Engineer: The target is a bacterial ChsH2 C-terminal OB-fold domain-containing protein: MGFEARRESMDLEKIADIPPAVPGIFTLPPYDKTPPALLGGFCQICNKYYFPKPRYCRVCLGKVDETVLNSEGTVYSYTVIRKKPPLGLPAPYSVGYIDLSESGLRIFCLLDPMAVNQIQVGTAVRLAVGLLGHDGHGAPRLRPYFTPVKLG

The starting minibinder is: NKNKKYRILILKIQKAQESRTFPFVFSIRLFRLDIIIDYSIEYIIDKKFLKDFKKLEEIVKIGEENEKESEKVLKIFEEKINKVEDELVKKAKQ

In silico complex, binder last:
């Protein structure tokens, strides 16, 4: 049983009632049949994706529809932060820019703090959602992060 | 031209709001400062709109002084900024 598989199995029942740190930017549990995904925007007039979803298209100022984004991507860049983290995030932790598959979006996101040694530019990653840190009052919150895809 | 300036402000509002999705950026001050500075410099606004803008500054300052109330202040700030974005979009389409 791999780290990722054990983590997902243990977290499913616990995370069902925990609110997201930021509402409306990722799908909510349960994930046993539907994996987690980021929620972005799509302008049908401009054929353009966004993350997060803006209230107006940046090109035409028209309607932007909510859309589920592909959860897979590739690390474009990353950095490891060893300084005292905010909101109960572990130290060290990583953040980076991920090139998402299909949409062409490059997004800024947390990287799995338990996978710091497995991440480099070009690493294939997939979105996960789990307990990570807390809000300003110390209450636990769900956060999205990208984690390496295991090689078969 | 005038429509370009409205579009630049709309973009700045949208980009400032994207910071709320960053996992470690929750500073009302950074969000407020970017919008208030750019908004006040770039466009001619009627007196009612400027008055609402100054009230927004006061609301953010209260949130900075009271960390426990920051979530409520952020919600109020977002509601007012969304209204500003709506009005800028209307002006840009005229």
């Amino acid at each position: 049983m791999g780290f990722e598989a054990r983590r997902e199995s243990m977290d499913l029942e616990k995370i069902a009632d925990i609110p997201p740190a930021v509402p409306g930017i990722f799908t909510l549990p349960p994930y046993d049949k539907t994996p987690p995904a980021l929620l972005g925007g799509f302008c049908q007039i401009c054929n353009k994706y966004y993350f997060p979803k803006p209230r107006y298209c940046r090109v035409c100022l028209g309607k932007v529809d909510e859309t589920v984004l592909n959860s897979e991507g590739t690390v474009y860049s990353y950095t490891v932060i060893r300084k005292k983290p905010p909101l109960g995030l572990p130290a060290p932790y990583s953040v980076g820019y991920i090139d998402l598959s299909e949409s062409g979006l490059r997004i800024f996101c947390l990287l799995d703090p338990m996978a710091v040694n497995q991440i480099q530019v070009g690493t294939a990653v997939r979105l996960a959602v789990g307990l990570l840190g807390h809000d300003g009052h110390g209450a636990p919150r769900l956060r999205p992060y990208f984690t390496p895809v295991k090689l078969g | 031209n005038k429509n370009k300036k409205y579009r630049i402000l709309i973009l700045k509002i949208q980009k400032a709001q994207e910071s709320r999705t960053f996992p470690f950026v929750f500073s009302i001050r950074l969000f407020r400062l970017d919008i208030i500075i750019d908004y006040s410099i770039e466009y001619i606004i009627d007196k009612k709109f400027l008055k609402d803008f100054k009230k927004l500054e006061e609301i953010v300052k209260i949130g900075e002084e009271n960390e426990k109330e920051s979530e409520k202040v952020l919600k109020i700030f977002e509601e007012k900024i969304n209204k500003v974005e709506d009005e800028l979009v209307k002006k840009a389409k005229q």

Where do they meet?

Analyst: Binder helices 1 and 4 lie against a target loop carrying P52, R55, Y56, R58 and L61. A binder loop, F22 to F24, reaches the target's strand residues V95, F108 and L110. All structures and binding changes here are computed predictions, not observations.

Engineer: What does V89Q do in helix 4?

Analyst: The modelled interface deteriorates sharply. The valine rests against the target's Y56 and L61, and with glutamine no reliable pose emerges. A longer, polar side chain probably suits that hydrophobic spot badly.

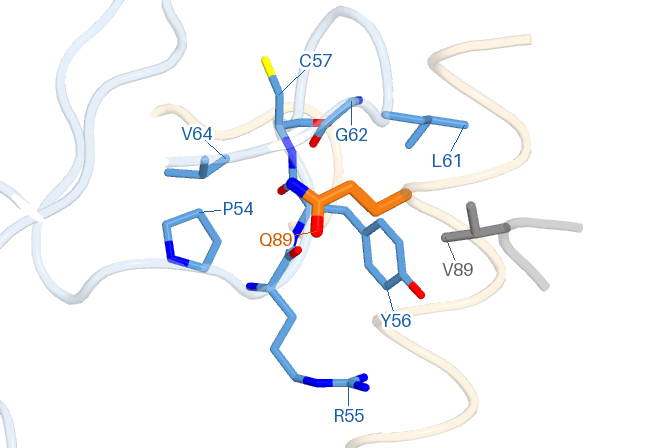
V89Q overlaid on the earlier pose near the target's Y56 and L61, with the old side chain gray, the new orange and target residues blue. These views use one predicted model apiece and draw its polar contacts as dashes; the discussion ignores those that don't recur across predictions.

Engineer: And V25G, R32L and E64K together?

Analyst: That candidate outperforms the start in silico and becomes the working design. None of these positions touches the target consistently, before or after, and the binder's K15 now approaches the target's similarly charged R58. The contacts don't explain the gain, and no single substitution can take credit.

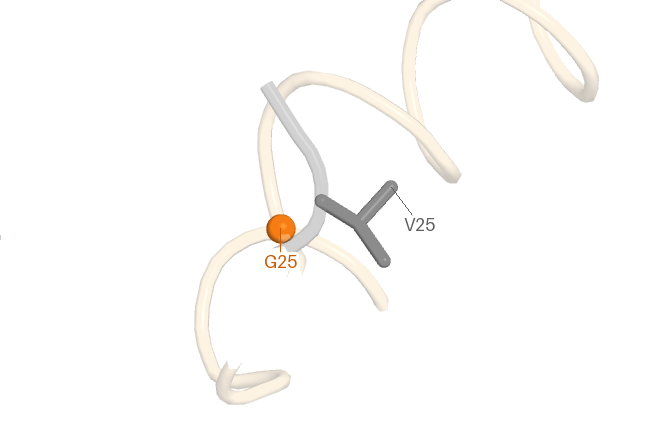
V25G, with no target residue close enough to draw.

Engineer: What about R7Q, P23S and E67H on that background?

Analyst: It is a poorer predicted binder. The pose shifts, and Q7 lacks arginine's hydrogen bonds to the target backbone at R58 and V59. S23 gives up proline's packing on the target's V95, F108 and L110. H67 gains a hydrogen bond to the target's H137, apparently too little to compensate.

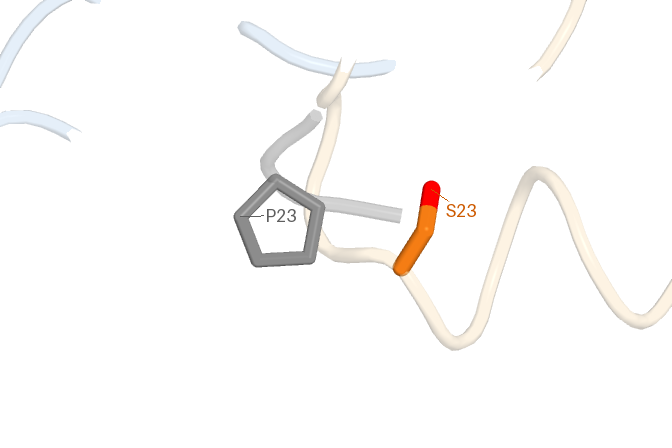
P23S, with the old binder overlaid on the new pose and no target residue near enough to draw.

Engineer: How do K15Y, D86N and V89I fare?

Analyst: They bring a large predicted loss, with no trustworthy pose. In the working design, K15 sits near the target's R58, D86 pairs with its R55, and V89 packs on its Y56. Neutralizing D86 is a plausible cause, but the effects can't be separated.

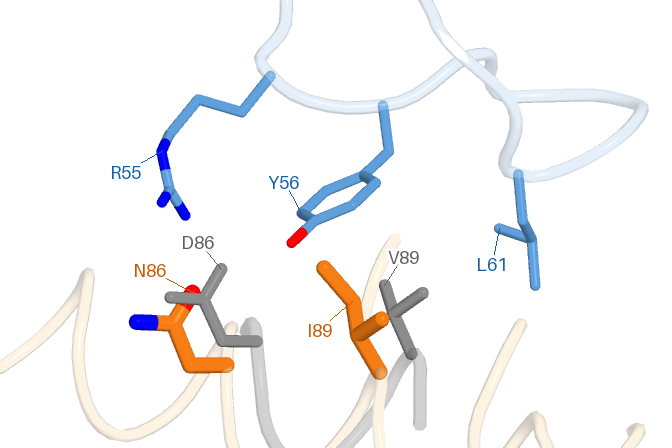
D86N and V89I overlaid on the earlier pose, by the target's R55, Y56 and L61.

Engineer: What happens with E18L, R20H and T21V in helix 1?

Analyst: The candidate scores below the working design. L18 still meets the target's P52 but cannot form glutamate's salt bridge to R58. H20 no longer packs on P52, and V21 keeps the target's I25 and P52 while losing F51.

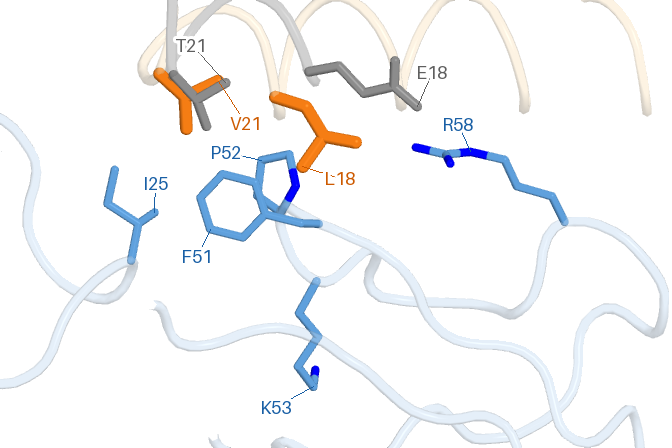
T21V and E18L beside the target's I25, F51, P52 and R58.

Engineer: And E18L alone?

Analyst: It also underperforms in silico. Packing on the target's P52 survives, but the R58 salt bridge goes, as do the binder's T21 and P23 contacts with F51 and L110. This suggests that the position needs charge as well as packing.

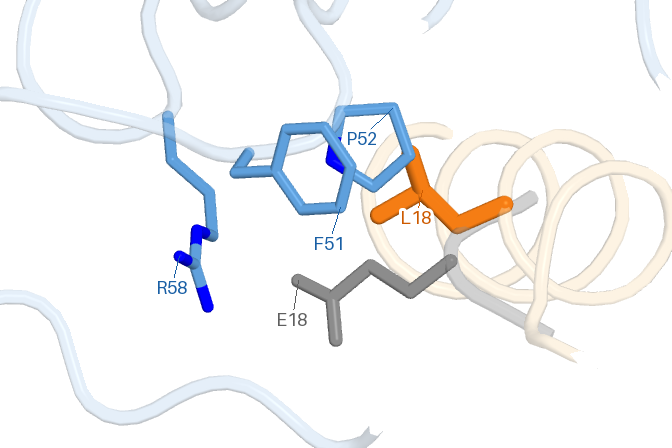
E18L near the target's F51, P52 and R58.

Engineer: What does E85M give in helix 4?

Analyst: A predicted loss. Methionine lies against the target's R55 and Y56, whereas glutamate both packs on Y56 and forms a salt bridge with R55. Nonpolar contact seems a poor substitute for that pairing.

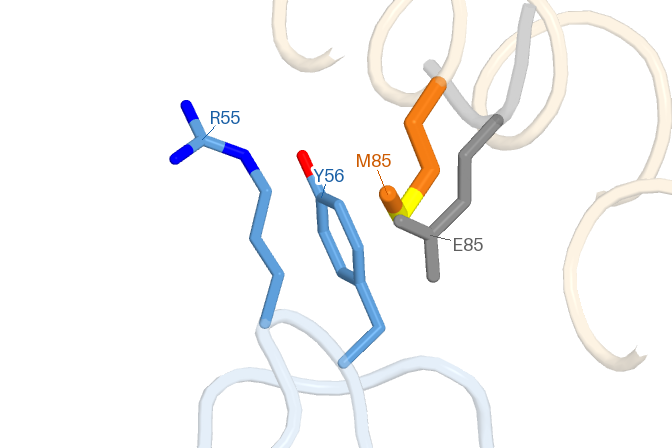
E85M beside the target's R55 and Y56.

Engineer: How about I10F, L11D and E85W?

Analyst: That candidate scores far below the working design and has no dependable pose. I10 and L11 ordinarily pack on the target's L61 and R58. Added bulk, a charge replacing leucine, or the removal of E85's acid could each contribute.

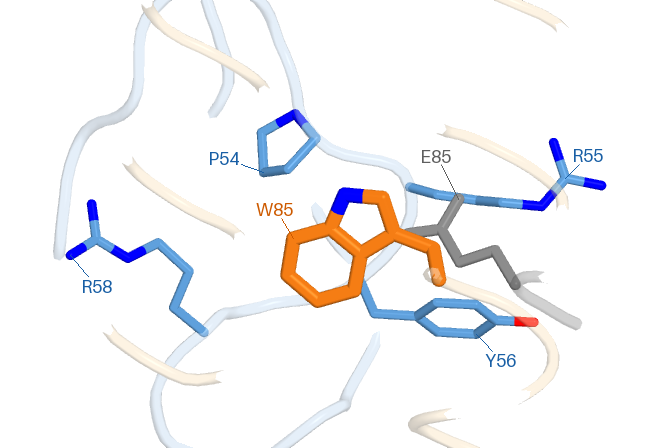
E85W near the target's P54, R55, Y56 and R58.

Engineer: And R7K, E67N and D86E?

Analyst: The modelled interface deteriorates. K7 keeps packing on the target's L61 but loses arginine's backbone hydrogen bonds, and N67 only grazes the target's H137. E86 lacks aspartate's salt bridge to the target's R55 and hydrogen bond to Y56. Both charges are preserved, so side-chain geometry probably matters too.

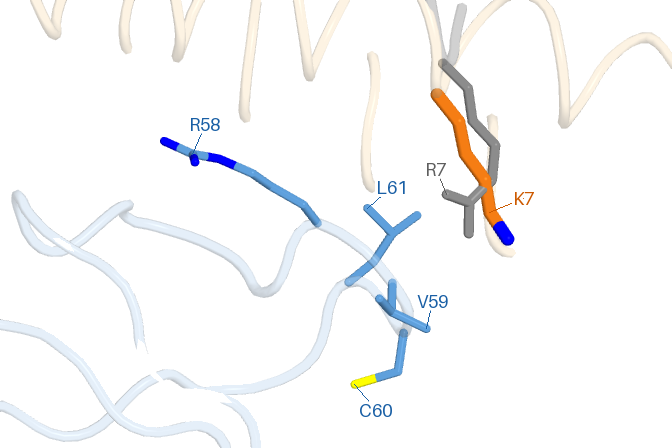
R7K alongside the target's R58, V59, C60 and L61.

Engineer: What does D86L do by itself?

Analyst: It makes a poorer predicted binder. Leucine merely brushes the target's Y56 and cannot replace either polar interaction, while the binder's N82 loses its backbone hydrogen bond to R55. With the asparagine and glutamate candidates, this points to a need for a short acid.

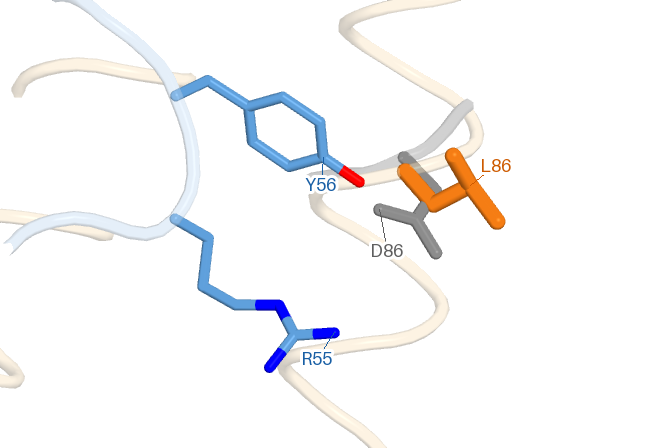
D86L next to the target's R55 and Y56.

Engineer: What about A92V, further along helix 4?

Analyst: The modelled interface improves, and this becomes the working design. Alanine scarcely reaches the target's L61, while valine packs against it, probably extending the hydrophobic contact. Elsewhere, the binder's F24 moves from the target's P86 to F108, and N82's backbone hydrogen bond to R55 is lost.

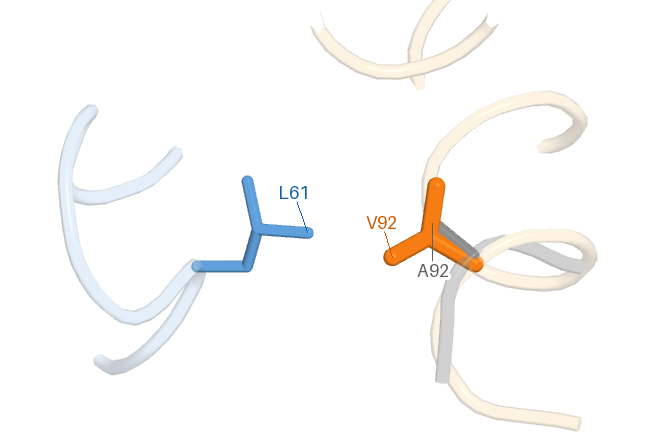
A92V beside the target's L61.

Engineer: How does E67P compare with that?

Analyst: It underperforms in silico. Neither residue has a lasting target contact, but the binder's Q14 leaves the target's P54, and F24 trades F108 for P86 and Y93. Proline lacks a backbone amide hydrogen and may disturb helix 4.

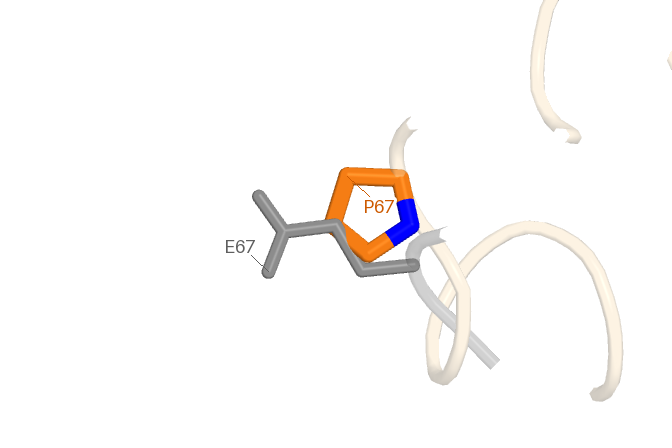
E67P, with no target residue within drawing range.

Engineer: And F24Y, F26H and N82R?

Analyst: Together they give a predicted loss. Y24 rests on the target's P86 instead of F108, and H26 loses a faint contact with G136. R82 gains a backbone hydrogen bond to the target's R55 but puts a positive charge beside it, which may be costly.

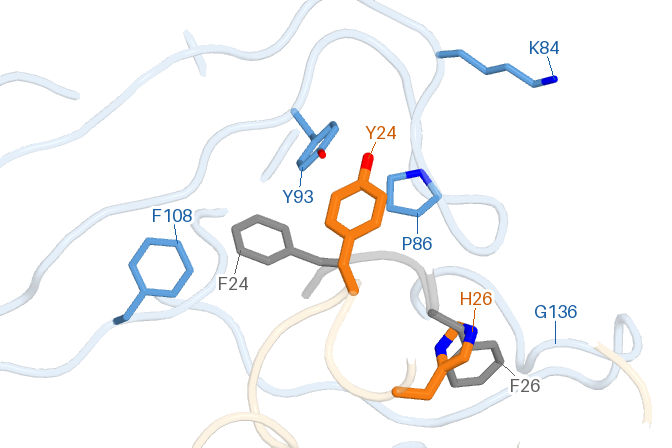
F24Y and F26H with the target's P86, Y93, F108 and G136.

Engineer: What comes of R29Q in helix 2?

Analyst: It scores below the working design. Neither side chain holds a target contact, though the binder's R20 loses the target's P52 and F24 leaves F108 for P86 and L89. Any effect appears indirect, and the cause is unclear.

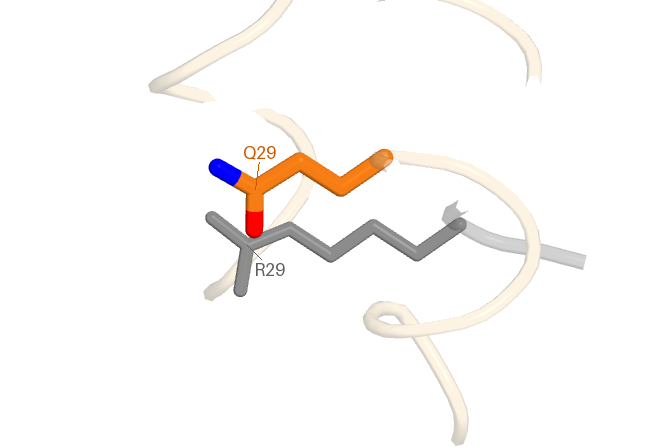
R29Q, with the old binder overlaid on the new pose and no target residue close enough to show.

Engineer: And Q17K in helix 1?

Analyst: That is a much poorer predicted binder. Glutamine has no regular target contact, whereas lysine brings a positive charge near the target's R55. The pose shifts, taking the binder's R20 off P52 and F24 off F108. Repulsion is the likely reason.

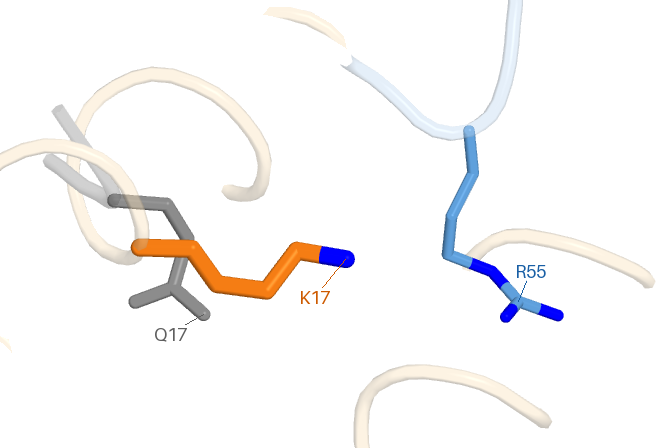
Q17K near the target's R55.

Engineer: What about I8E, T21V and Y39K?

Analyst: The predicted loss is large. V21 again loses the target's F51, and the binder's F24 leaves F108. Positions 8 and 39 stay out of steady contact, though replacing hydrophobic residues with charges might unsettle the binder's fold. Valine's own share remains unknown.

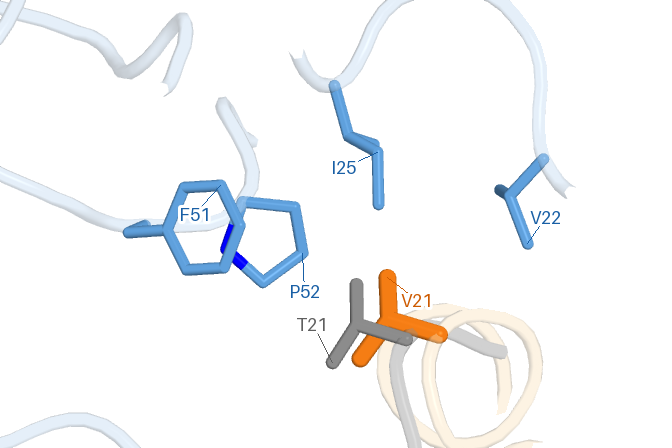
T21V among the target's V22, I25, F51 and P52.

Engineer: Does K55L in the binder's helix 3 matter?

Analyst: It scores about level with the working design, which is retained. Neither lysine nor leucine engages the target, consistent with a tolerant position.

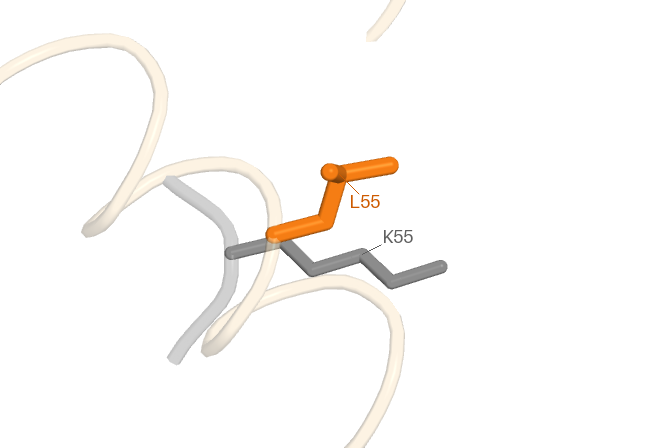
K55L, with no target residue near enough to show.

Engineer: And R7P, R20D and F26N?

Analyst: The candidate underperforms badly in silico. P7 loses arginine's hydrogen bond to the target's V59 backbone and its packing on L61, and may distort helix 1. D20 gives up the target's P52, and N26 no longer skims G136. Blame can't be assigned to any one.

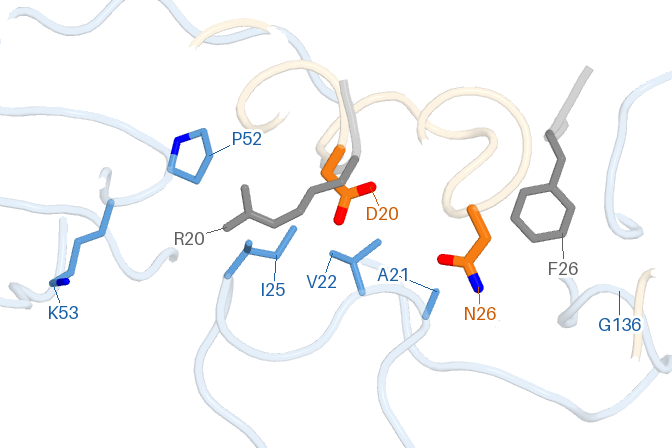
R20D and F26N with the target's V22, I25, P52 and G136.

Engineer: Which design comes out best?

Analyst: The one carrying V25G, R32L, E64K and A92V, a far better predicted binder than the start, with a confidently modelled interface: NKNKKYRILILKIQKAQESRTFPFGFSIRLFLLDIIIDYSIEYIIDKKFLKDFKKLEEIVKIGKENEKESEKVLKIFEEKINKVEDELVKKVKQ

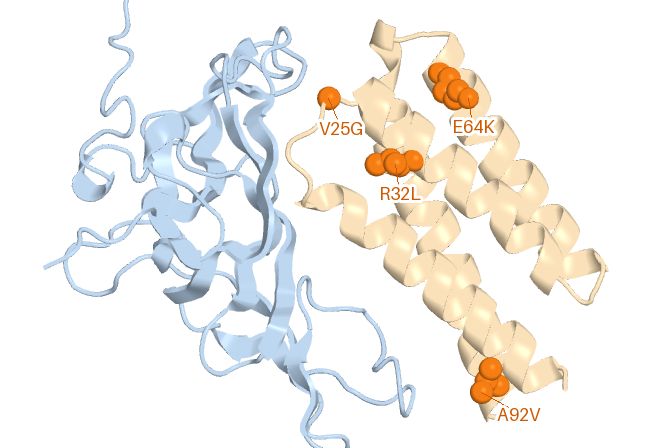
The final complex, with the target pale blue, the binder pale orange and side chains that differ from the start as orange spheres.

Engineer: So what does this target want from a binder?

Analyst: The predictions favor acids facing its arginines: E18 for R58, and E85 and D86 for R55, with D86 also hydrogen bonding to Y56. Around the target's L61, they favor compact hydrophobic residues, V89 and V92, alongside I10.

The binder's R7, Q14 and K93 hydrogen bond to the target backbone, R20 and T21 cover P52, and F22, P23 and F24 supply nonpolar rings against F108. Support for these is less direct, since none is changed alone.

The predictions disfavor hydrophobic replacements for those acids, added positive charge near the target's R55, glutamine at binder position 89 and proline at 67.